# Minibinder against SH2 domain-containing protein 4B-like from Ostrinia nubilalis

Target sequence: MLRLNWVRAGYILWGIRARRARTLRDAQLHAHDDDAAWREQERKAKEAEAAMREIARAAREAHRLSAHVTCDPPEQPQTGKPPNREAVIEWFRTQELMRGVGLDEDNKPVDWFHGLITRSEAEQLLAGQPAGSFLVRISERVWGYAISYREPARCKHYLVETAAGYRLLGAGQITHQTLADLISYHKSVAITESGGELLSAPVAPARAPACLTP

Starting binder sequence: SEELQDLIEDALDDLDILDFMIGNPSTSEEDIENQLFYLGLALYDLEMYIDENGGGAIETESERADVDYAFSLADSQLSYLESQMDSDDDQ

In silico complex, binder last:
Amino acid sequence: MLRLNWVRAGYILWGIRARRARTLRDAQLHAHDDDAAWREQERKAKEAEAAMREIARAAREAHRLSAHVTCDPPEQPQTGKPPNREAVIEWFRTQELMRGVGLDEDNKPVDWFHGLITRSEAEQLLAGQPAGSFLVRISERVWGYAISYREPARCKHYLVETAAGYRLLGAGQITHQTLADLISYHKSVAITESGGELLSAPVAPARAPACLTP
Amino acid sequence: SEELQDLIEDALDDLDILDFMIGNPSTSEEDIENQLFYLGLALYDLEMYIDENGGGAIETESERADVDYAFSLADSQLSYLESQMDSDDDQ
Repeated sequence: MLRLNWVRAGYILWGIRARRARTLRDAQLHAHDDDAAWREQERKAKEAEAAMREIARAAREAHRLSAHVTCDPPEQPQTGKPPNREAVIEWFRTQELMRGVGLDEDNKPVDWFHGLITRSEAEQLLAGQPAGSFLVRISERVWGYAISYREPARCKHYLVETAAGYRLLGAGQITHQTLADLISYHKSVAITESGGELLSAPVAPARAPACLTP
Repeated sequence: SEELQDLIEDALDDLDILDFMIGNPSTSEEDIENQLFYLGLALYDLEMYIDENGGGAIETESERADVDYAFSLADSQLSYLESQMDSDDDQ
């Protein structure tokens, strides 16, 4: 019973789809502009574009207003998305490094932890590796980490949140006591059923990540 | 260009989150709806940035490939979810 709500939730994406389809058609010169089906598709595309702009404006206004809902001043760091890279570095040094994240039992760097590198840097590191290769990096999207995994055609990135232990971002995910436990668990249990992603082929950093030195 | 790379990464991250949700049977329809909304906002910001900065916004072929990939994947995910909405709730 979710038919209409799904349509409305995807409305911005439909507007974007329609806008990009128009741009492609404009580049091809509209040789068949007189086609009634083409004109109707064009009209729907314009309506979707207008709706997209309205929804995006309303969503941003609602976001602005929700920022003013809290009466109490915040006394703790935000629990949402990290605000910037410097906050992520400070969070890791003050909260995660003390827990030994990135180090094995002998206090040596684990062979899959790269510290704070970007999605693009992770993909460059994985591009020369076989499918099934992976690495772990500090995330800039959540207070946690990203597992970067090499598929034959592209990389996928799975977020790990840390609020109450270590767990993949998603419903029904197991909470592990350490990041290393989560990584070890997925050596034999695929991240997704359909993808079959097993974390059995780590890609080690060329040098120990700077974030591991106090 | 640093702003463009941030926008691209935000959109790609939201796409990866949605892809995980689609492949995860435990994900509720409400969670998928919320994630579609966030993905839409991320792609809208990216599209508007490109429009506002014209021909200089995308500086490399890698950036262009990432932008094209993000919108193509979003279209594929939306089409898949549309096909699921036509199905009744059955066991």

The target is isoform X1 of this protein, or possibly one domain of it, and the binder is a 91-residue, three-helix minibinder. All structures and binding effects described here come from prediction, and none from laboratory measurement.

The site has two parts. Binder helix 1 and the following loop lie across target strands and loops, where Leu159 and Leu169 offer nonpolar surface near the basic Arg119, Arg141 and Lys156. Binder helices 2 and 3 meet a helical stretch of the target that includes Trp6, Leu13, Arg17, Arg19 and Arg20.

Each design makes one or more changes to the incumbent, the best binder up to that point. The starting sequence is the first incumbent.

## Ile17Thr

If we introduce Ile17Thr, the prediction is much looser binding. Binder Ile17, in helix 1, rests against target Leu159 and Leu169. With threonine, the complex cannot be modelled reliably. A shorter side chain bearing a hydroxyl is probably a poor partner for the leucines. Ile17 stays.

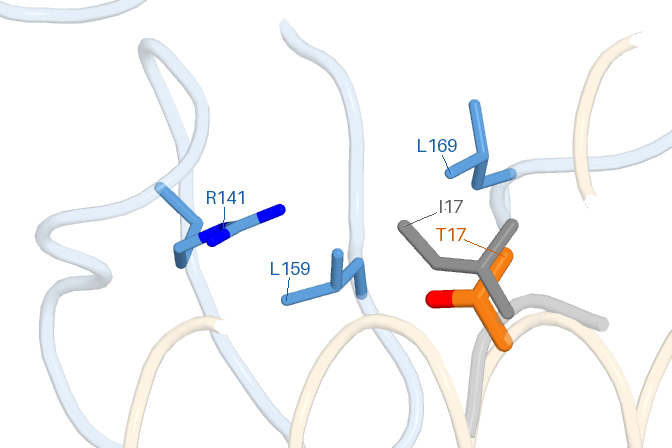
Ile17Thr near target Arg141, Leu159 and Leu169, with the old side chain gray, the new one orange and target residues blue. These views use one predicted model apiece and draw its polar contacts as dashes; the discussion ignores those that don't recur across predictions.

## Phe20Arg/Glu82Ile

The Phe20Arg/Glu82Ile variant is expected to lose much of its affinity for the target. Binder Phe20, in helix 1, nestles among target Tyr158, Leu169, Gly170, Gln173, Ile191 and Thr192. Binder Glu82, in helix 3, hydrogen-bonds to target Trp14 and forms a salt bridge with Arg17.

No dependable binding mode emerges for the variant. Putting a charge into a largely nonpolar pocket could explain this, but the lost acid may also contribute. Neither change is kept.

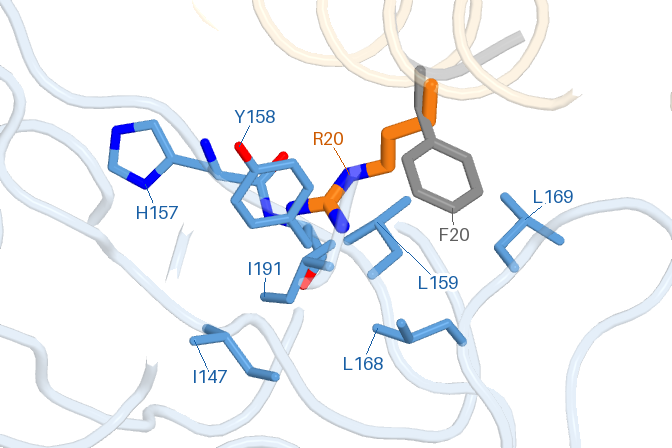
Phe20Arg, laid onto the earlier design's pose, with target residues including Tyr158, Leu159, Leu169 and Ile191.

## Glu33Gly/Asp75His

The predicted effect of Glu33Gly/Asp75His on affinity is beneficial. In helix 2, binder Glu33 touches target Asn5 and hydrogen-bonds to Trp6. Glycine only grazes them, and the backbone of binder Glu29 picks up a hydrogen bond to the tryptophan. In helix 3, binder His75 replaces the aspartate's salt bridge to target Arg17 with a hydrogen bond and still lies against it, while binder Ser79 loses its bond to that arginine.

Glycine may let helix 2 settle more comfortably, or the histidine ring may suit Arg17, but the two effects cannot be separated. This design becomes the incumbent.

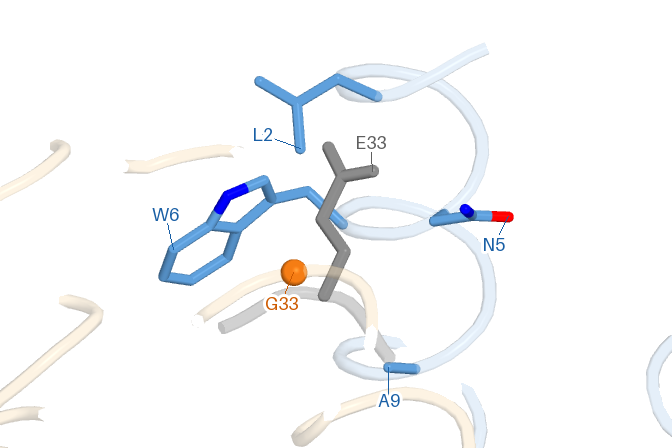
Glu33Gly beside target Leu2, Asn5, Trp6 and Ala9.

## Gln5Arg/Tyr38Lys

Given Gln5Arg/Tyr38Lys, the variant is expected to fall short of the incumbent in binding. Binder position 5, in helix 1, has no lasting target contact before or after. Binder Tyr38, in helix 2, has none either, but lysine there brings a positive charge near target Arg141. Repulsion plausibly outweighs a new salt bridge from binder Asp10 to that arginine, although Arg5 may share the blame. Both changes are dropped.

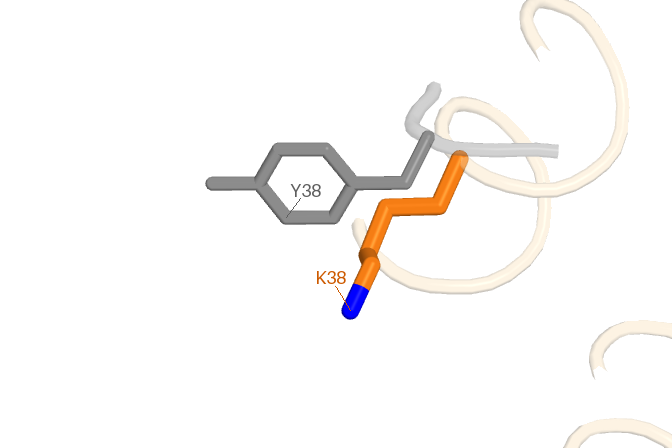
Tyr38Lys, with no target residue close enough to be drawn.

## Glu29Met

If we introduce Glu29Met, modelled binding holds roughly steady. Binder position 29, in helix 2, keeps its backbone hydrogen bond to target Trp6, and methionine adds side-chain contact with the ring. Binder Leu36 meanwhile loses touch with that tryptophan, so one nonpolar contact may simply replace another. The incumbent stands.

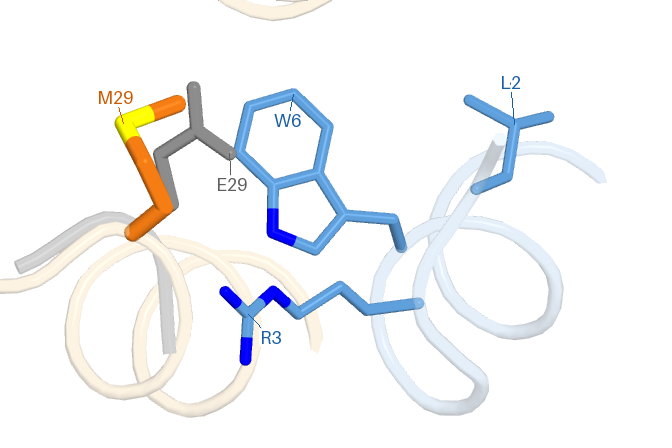
Glu29Met with target Leu2, Arg3 and Trp6.

## Asp14Asn

The Asp14Asn variant is predicted to lose affinity. In helix 1, binder Asp14 forms a salt bridge with target Arg141, whereas the neutral amide offers only a hydrogen bond. Binder Asp13 also loses its bridge to Arg141, Asp10 switches to it from target Lys81, and binder Ile17 slips off target Leu169. Since the two side chains are similar in shape, charge is the likely cause. Asp14 is retained.

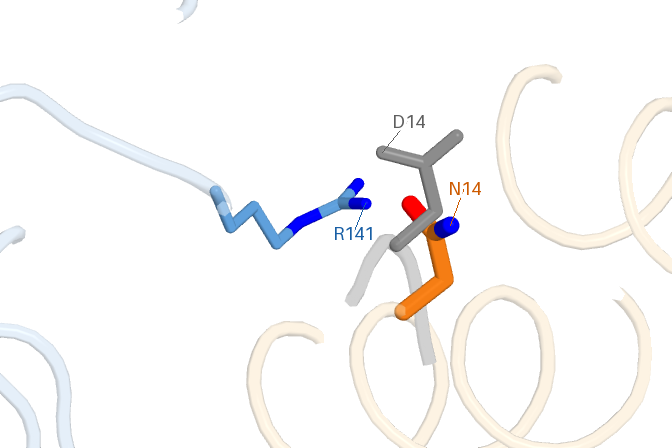
Asp14Asn next to target Arg141.

## Ile17Val/Phe71Trp

For Ile17Val/Phe71Trp, the expected effect on affinity is strongly detrimental. Binder Val17 hardly reaches target Leu159 and Leu169. In helix 3, binder Phe71 sits against target Ile16 and Arg20, and the larger tryptophan meets Ile16 and Arg19 instead. Nearby, binder His75 loses its hold on target Arg17. A gap at one position and crowding at the other could both be involved. Neither change goes forward.

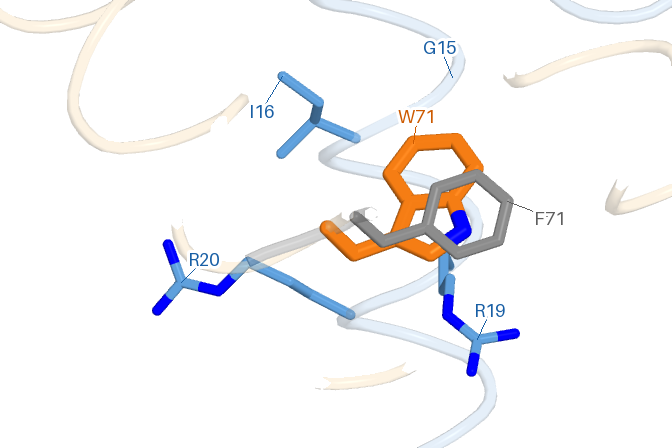
Phe71Trp with target Gly15, Ile16, Arg19 and Arg20.

## Tyr44Phe/Glu47Gln

Given Tyr44Phe/Glu47Gln, both in helix 2, the variant is expected to roughly equal the incumbent in binding. Binder Phe44 covers target Met52, Arg53 and Ala56 just as tyrosine does. Binder Gln47 gives up the glutamate's salt bridge to target Arg19 and keeps only faint contacts. The hydroxyl and the bridge both look dispensable, unless opposing effects cancel. The incumbent is unchanged.

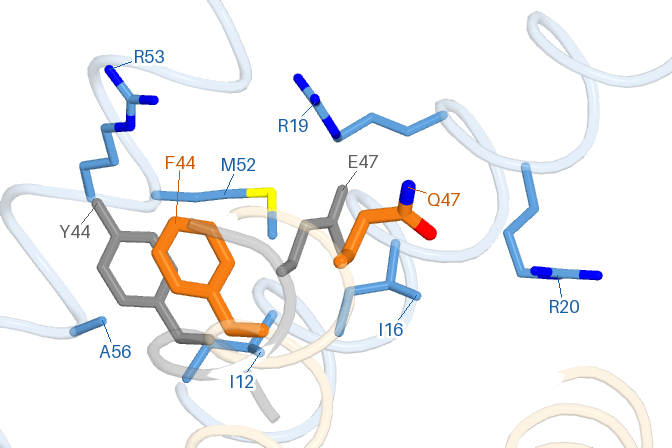
Tyr44Phe/Glu47Gln with target residues including Arg19, Arg20, Met52, Arg53 and Ala56.

## Glu9His/Asp19Ser

If we introduce Glu9His/Asp19Ser, far weaker binding is predicted. Both changes remove acids from helix 1: binder Glu9 only brushes target Arg119, while binder Asp19 forms salt bridges with target Arg154 and Lys156. The variant cannot be placed on the target with confidence. Its firmer contacts make Asp19 the likelier source of the loss, though neither change is tested alone. Both acids stay.

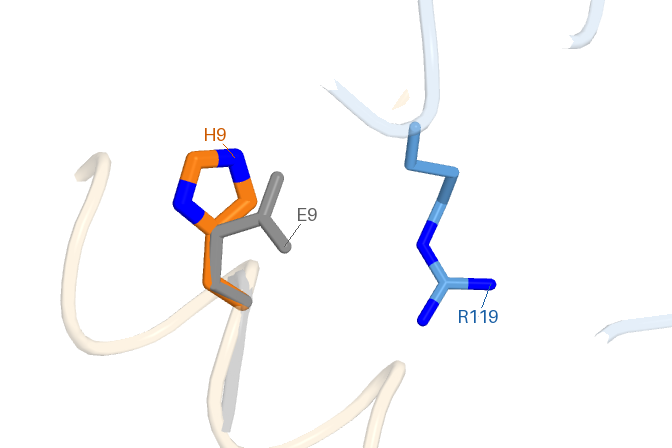
Glu9His, laid onto the earlier design's pose, near target Arg119.

## His75Phe

The His75Phe variant should keep about the incumbent's predicted affinity. Binder Phe75 cannot make the histidine's hydrogen bond to target Arg17, but it still lies against that residue and also meets target Leu13. Added nonpolar contact may compensate for the lost bond, suggesting that either ring suits this spot. His75 remains.

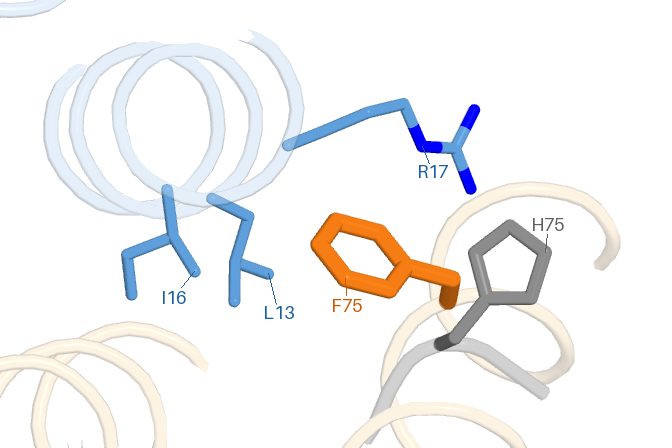
His75Phe with target Leu13, Ile16 and Arg17.

## Ile17Val

The computed effect of Ile17Val alone on affinity is detrimental. One carbon shorter, binder Val17 again only skims target Leu159 and Leu169, and neighbouring binder Phe20 loses contact with target Gly170. The leucine patch appears to need isoleucine's full reach. The loss is smaller than with Ile17Val/Phe71Trp, implying that Trp71 adds a cost in that pair. Ile17 is kept.

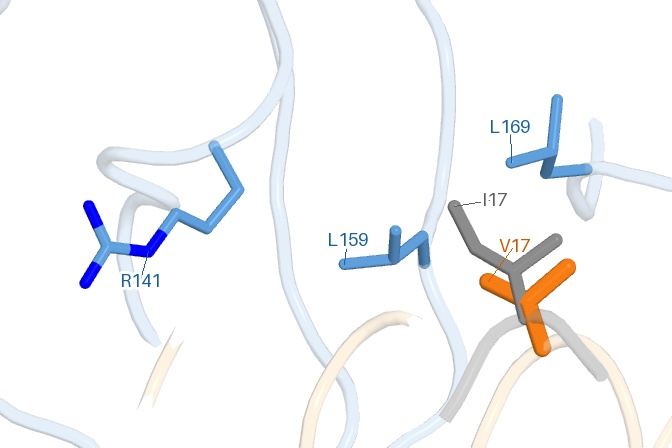
Ile17Val with target Arg141, Leu159 and Leu169.

## Ile17Trp/Asp68Gly

Given Ile17Trp/Asp68Gly, the variant is expected to fall far short of the incumbent in binding, and no trustworthy complex is modelled. Tryptophan may be too bulky for the space binder Ile17 fills against target Leu159 and Leu169. However, glycine also removes the salt bridge from binder Asp68 to target Arg20 and may loosen helix 3, so the cause remains open. Both changes are discarded.

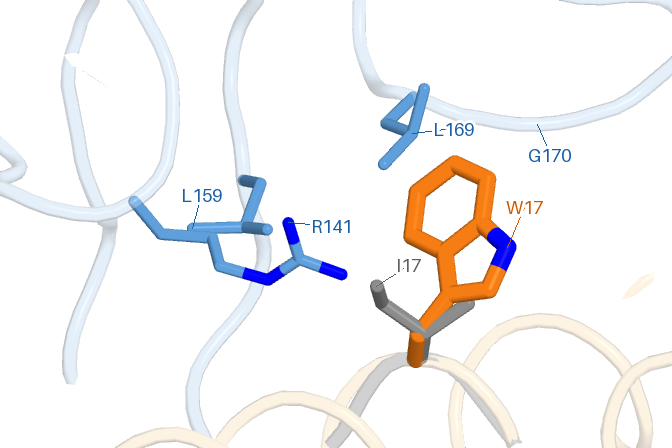
Ile17Trp, laid onto the earlier design's pose, with target Arg141, Leu159, Leu169 and Gly170.

## Thr27Ile

If we introduce Thr27Ile, the modelled result is much looser binding. Binder Thr27, in the loop after helix 1, makes glancing contact with target Ala171, and isoleucine presses against it more fully. In exchange, binder Asn24 loses its hydrogen bond to the Ala171 backbone and binder Ser26 loses contact with that residue.

New hydrogen bonds form from binder Gly23 to target Glu193 and from binder Asn24 to target Ile191. The larger side chain seems to push the loop into a less favorable arrangement despite these. Thr27 stays.

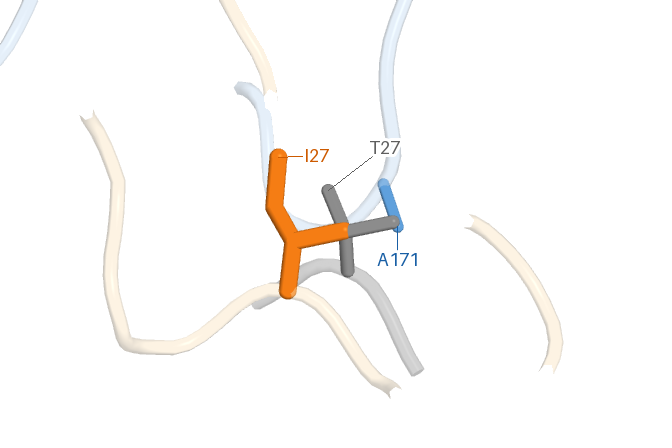
Thr27Ile beside target Ala171.

## Pro25Ser

The Pro25Ser variant is predicted to gain affinity. Binder Pro25, in the same loop, scarcely meets target Glu193. Serine brings a backbone NH and a hydroxyl, both absent from proline, and hydrogen-bonds to Glu193 through backbone and side chain.

Binder Gly23 also gains a backbone-to-backbone bond with Glu193, while binder Asn24 and Ser26 keep their hold on target Ala171. Adding bonds without dislodging the loop probably explains the gain, even though binder Glu47 loses its salt bridge to target Arg19. This design is the new incumbent.

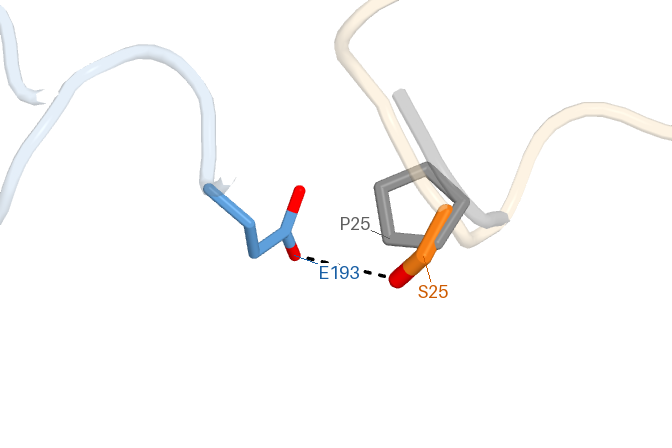
Pro25Ser beside target Glu193.

## Asp10Glu/Gly40Ala

The expected effect of Asp10Glu/Gly40Ala on affinity is detrimental. In helix 1, binder Glu10 preserves the aspartate's salt bridge to target Lys81. In helix 2, binder Ala40 fits against target Ala9, Ile12 and Leu13, where glycine makes little contact. These local contacts do not explain the loss, though the bond between binder Gly23 and target Glu193 disappears, perhaps reflecting a small displacement. Neither change is adopted.

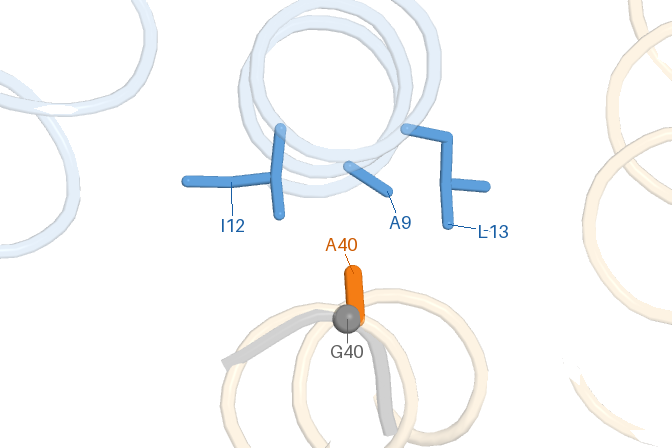
Gly40Ala with target Ala9, Ile12 and Leu13.

## Asp10Glu/Glu29Met

Given Asp10Glu/Glu29Met, the variant is expected to bind far less well than the incumbent. This time binder Glu10 loses the salt bridge to target Lys81. Binder Met29 leans on target Trp6, whereas the glutamate only brushes Arg3, and binder Phe20 pulls away from target Leu169 and Gly170.

Glu29Met is neutral on the previous incumbent, and both designs containing Asp10Glu fare worse. That casts suspicion on the longer acid without isolating it. The incumbent holds.

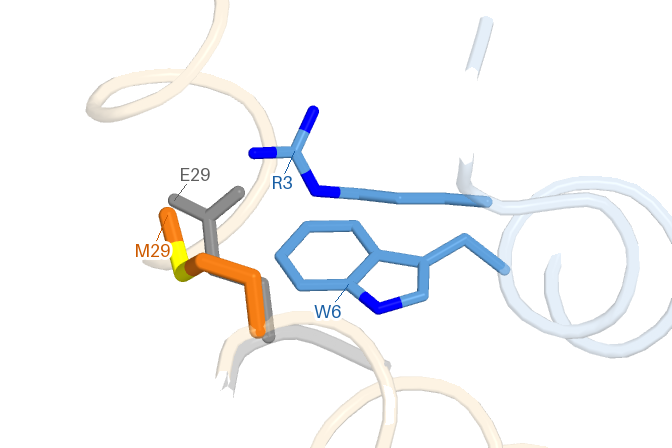
Glu29Met with target Arg3 and Trp6.

## Asp13Lys

If we introduce Asp13Lys, predicted binding becomes much looser. Binder Asp13, in helix 1, forms a salt bridge with target Arg119 and lies against Arg141. Lysine finds no stable partner, the binder moves on the target, and binder Asn24 loses its bond to target Ala171. A positive charge between these arginines probably turns attraction into repulsion. Asp13 is retained.

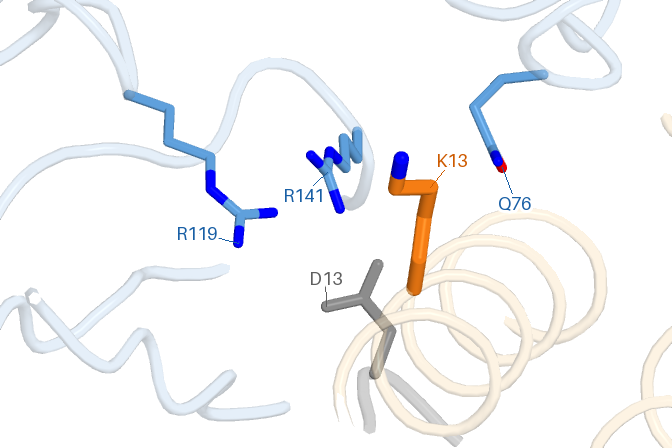
Asp13Lys with target Gln76, Arg119 and Arg141.

## Asp16His

The Asp16His variant is expected to suffer a large loss of affinity. Binder Asp16, one helical turn beyond Asp13, also pairs with target Arg119 and rests against His157. With histidine, the prediction settles on no reliable arrangement. A bulkier, mostly neutral ring presumably cannot replace the carboxylate in these basic surroundings. Asp16 stays.

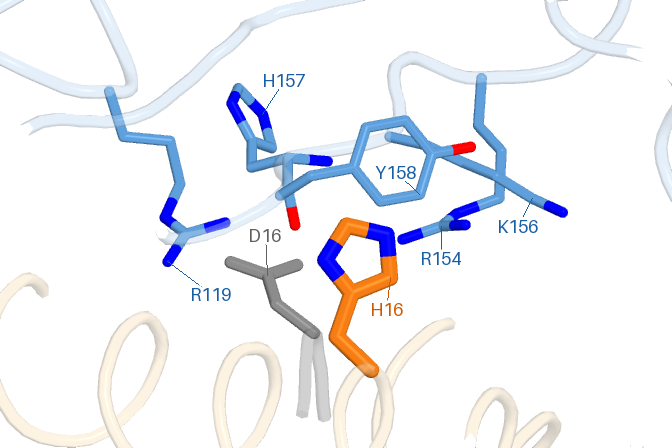
Asp16His, laid onto the earlier design's pose, with target Arg119, Arg154, Lys156, His157 and Tyr158.

## Final design

The best design overall carries Pro25Ser/Glu33Gly/Asp75His. It is predicted to bind far better than the starting sequence, and its interface is modelled with confidence.

Final binder sequence: SEELQDLIEDALDDLDILDFMIGNSSTSEEDIGNQLFYLGLALYDLEMYIDENGGGAIETESERADVDYAFSLAHSQLSYLESQMDSDDDQ

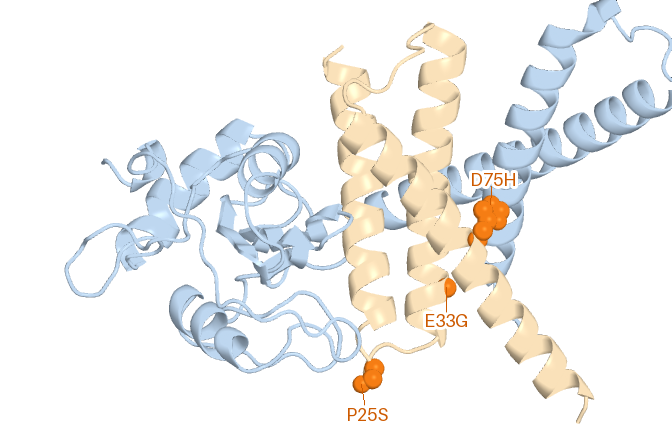
The whole final complex, with the target pale blue, the binder pale orange and side chains that differ from the start as orange spheres.

## What this target wants from a binder

The predictions favor a helix 1 with a nonpolar center flanked by acids. Binder Ile17 fits target Leu159 and Leu169 better than valine or threonine, and binder Phe20 fills the neighbouring pocket. Binder Asp13, Asp14 and Asp16 suit the region around target Arg119 and Arg141. Paired changes give weaker support for keeping binder Phe20, Asp10 and Asp19, the last of which pairs with target Arg154 and Lys156.

In the loop, they favor a hydrogen-bond donor such as serine at binder position 25, facing target Glu193, with binder Asn24 still bonded to target Ala171.

Helices 2 and 3 appear more tolerant. Binder Gly33 and His75 are favored as a pair, and positions 44 and 75 accept phenylalanine. In the final model, binder Phe37, Leu41 and Phe71 supply nonpolar contact with the target's helices, while binder Leu78, Leu81 and Met85 cover target Trp6.

The predictions argue against neutralizing or reversing the central acids of helix 1, shrinking binder position 17 and putting isoleucine at 27. Less firmly, they disfavor tryptophan at 17 or 71 and added positive charge near target Arg141.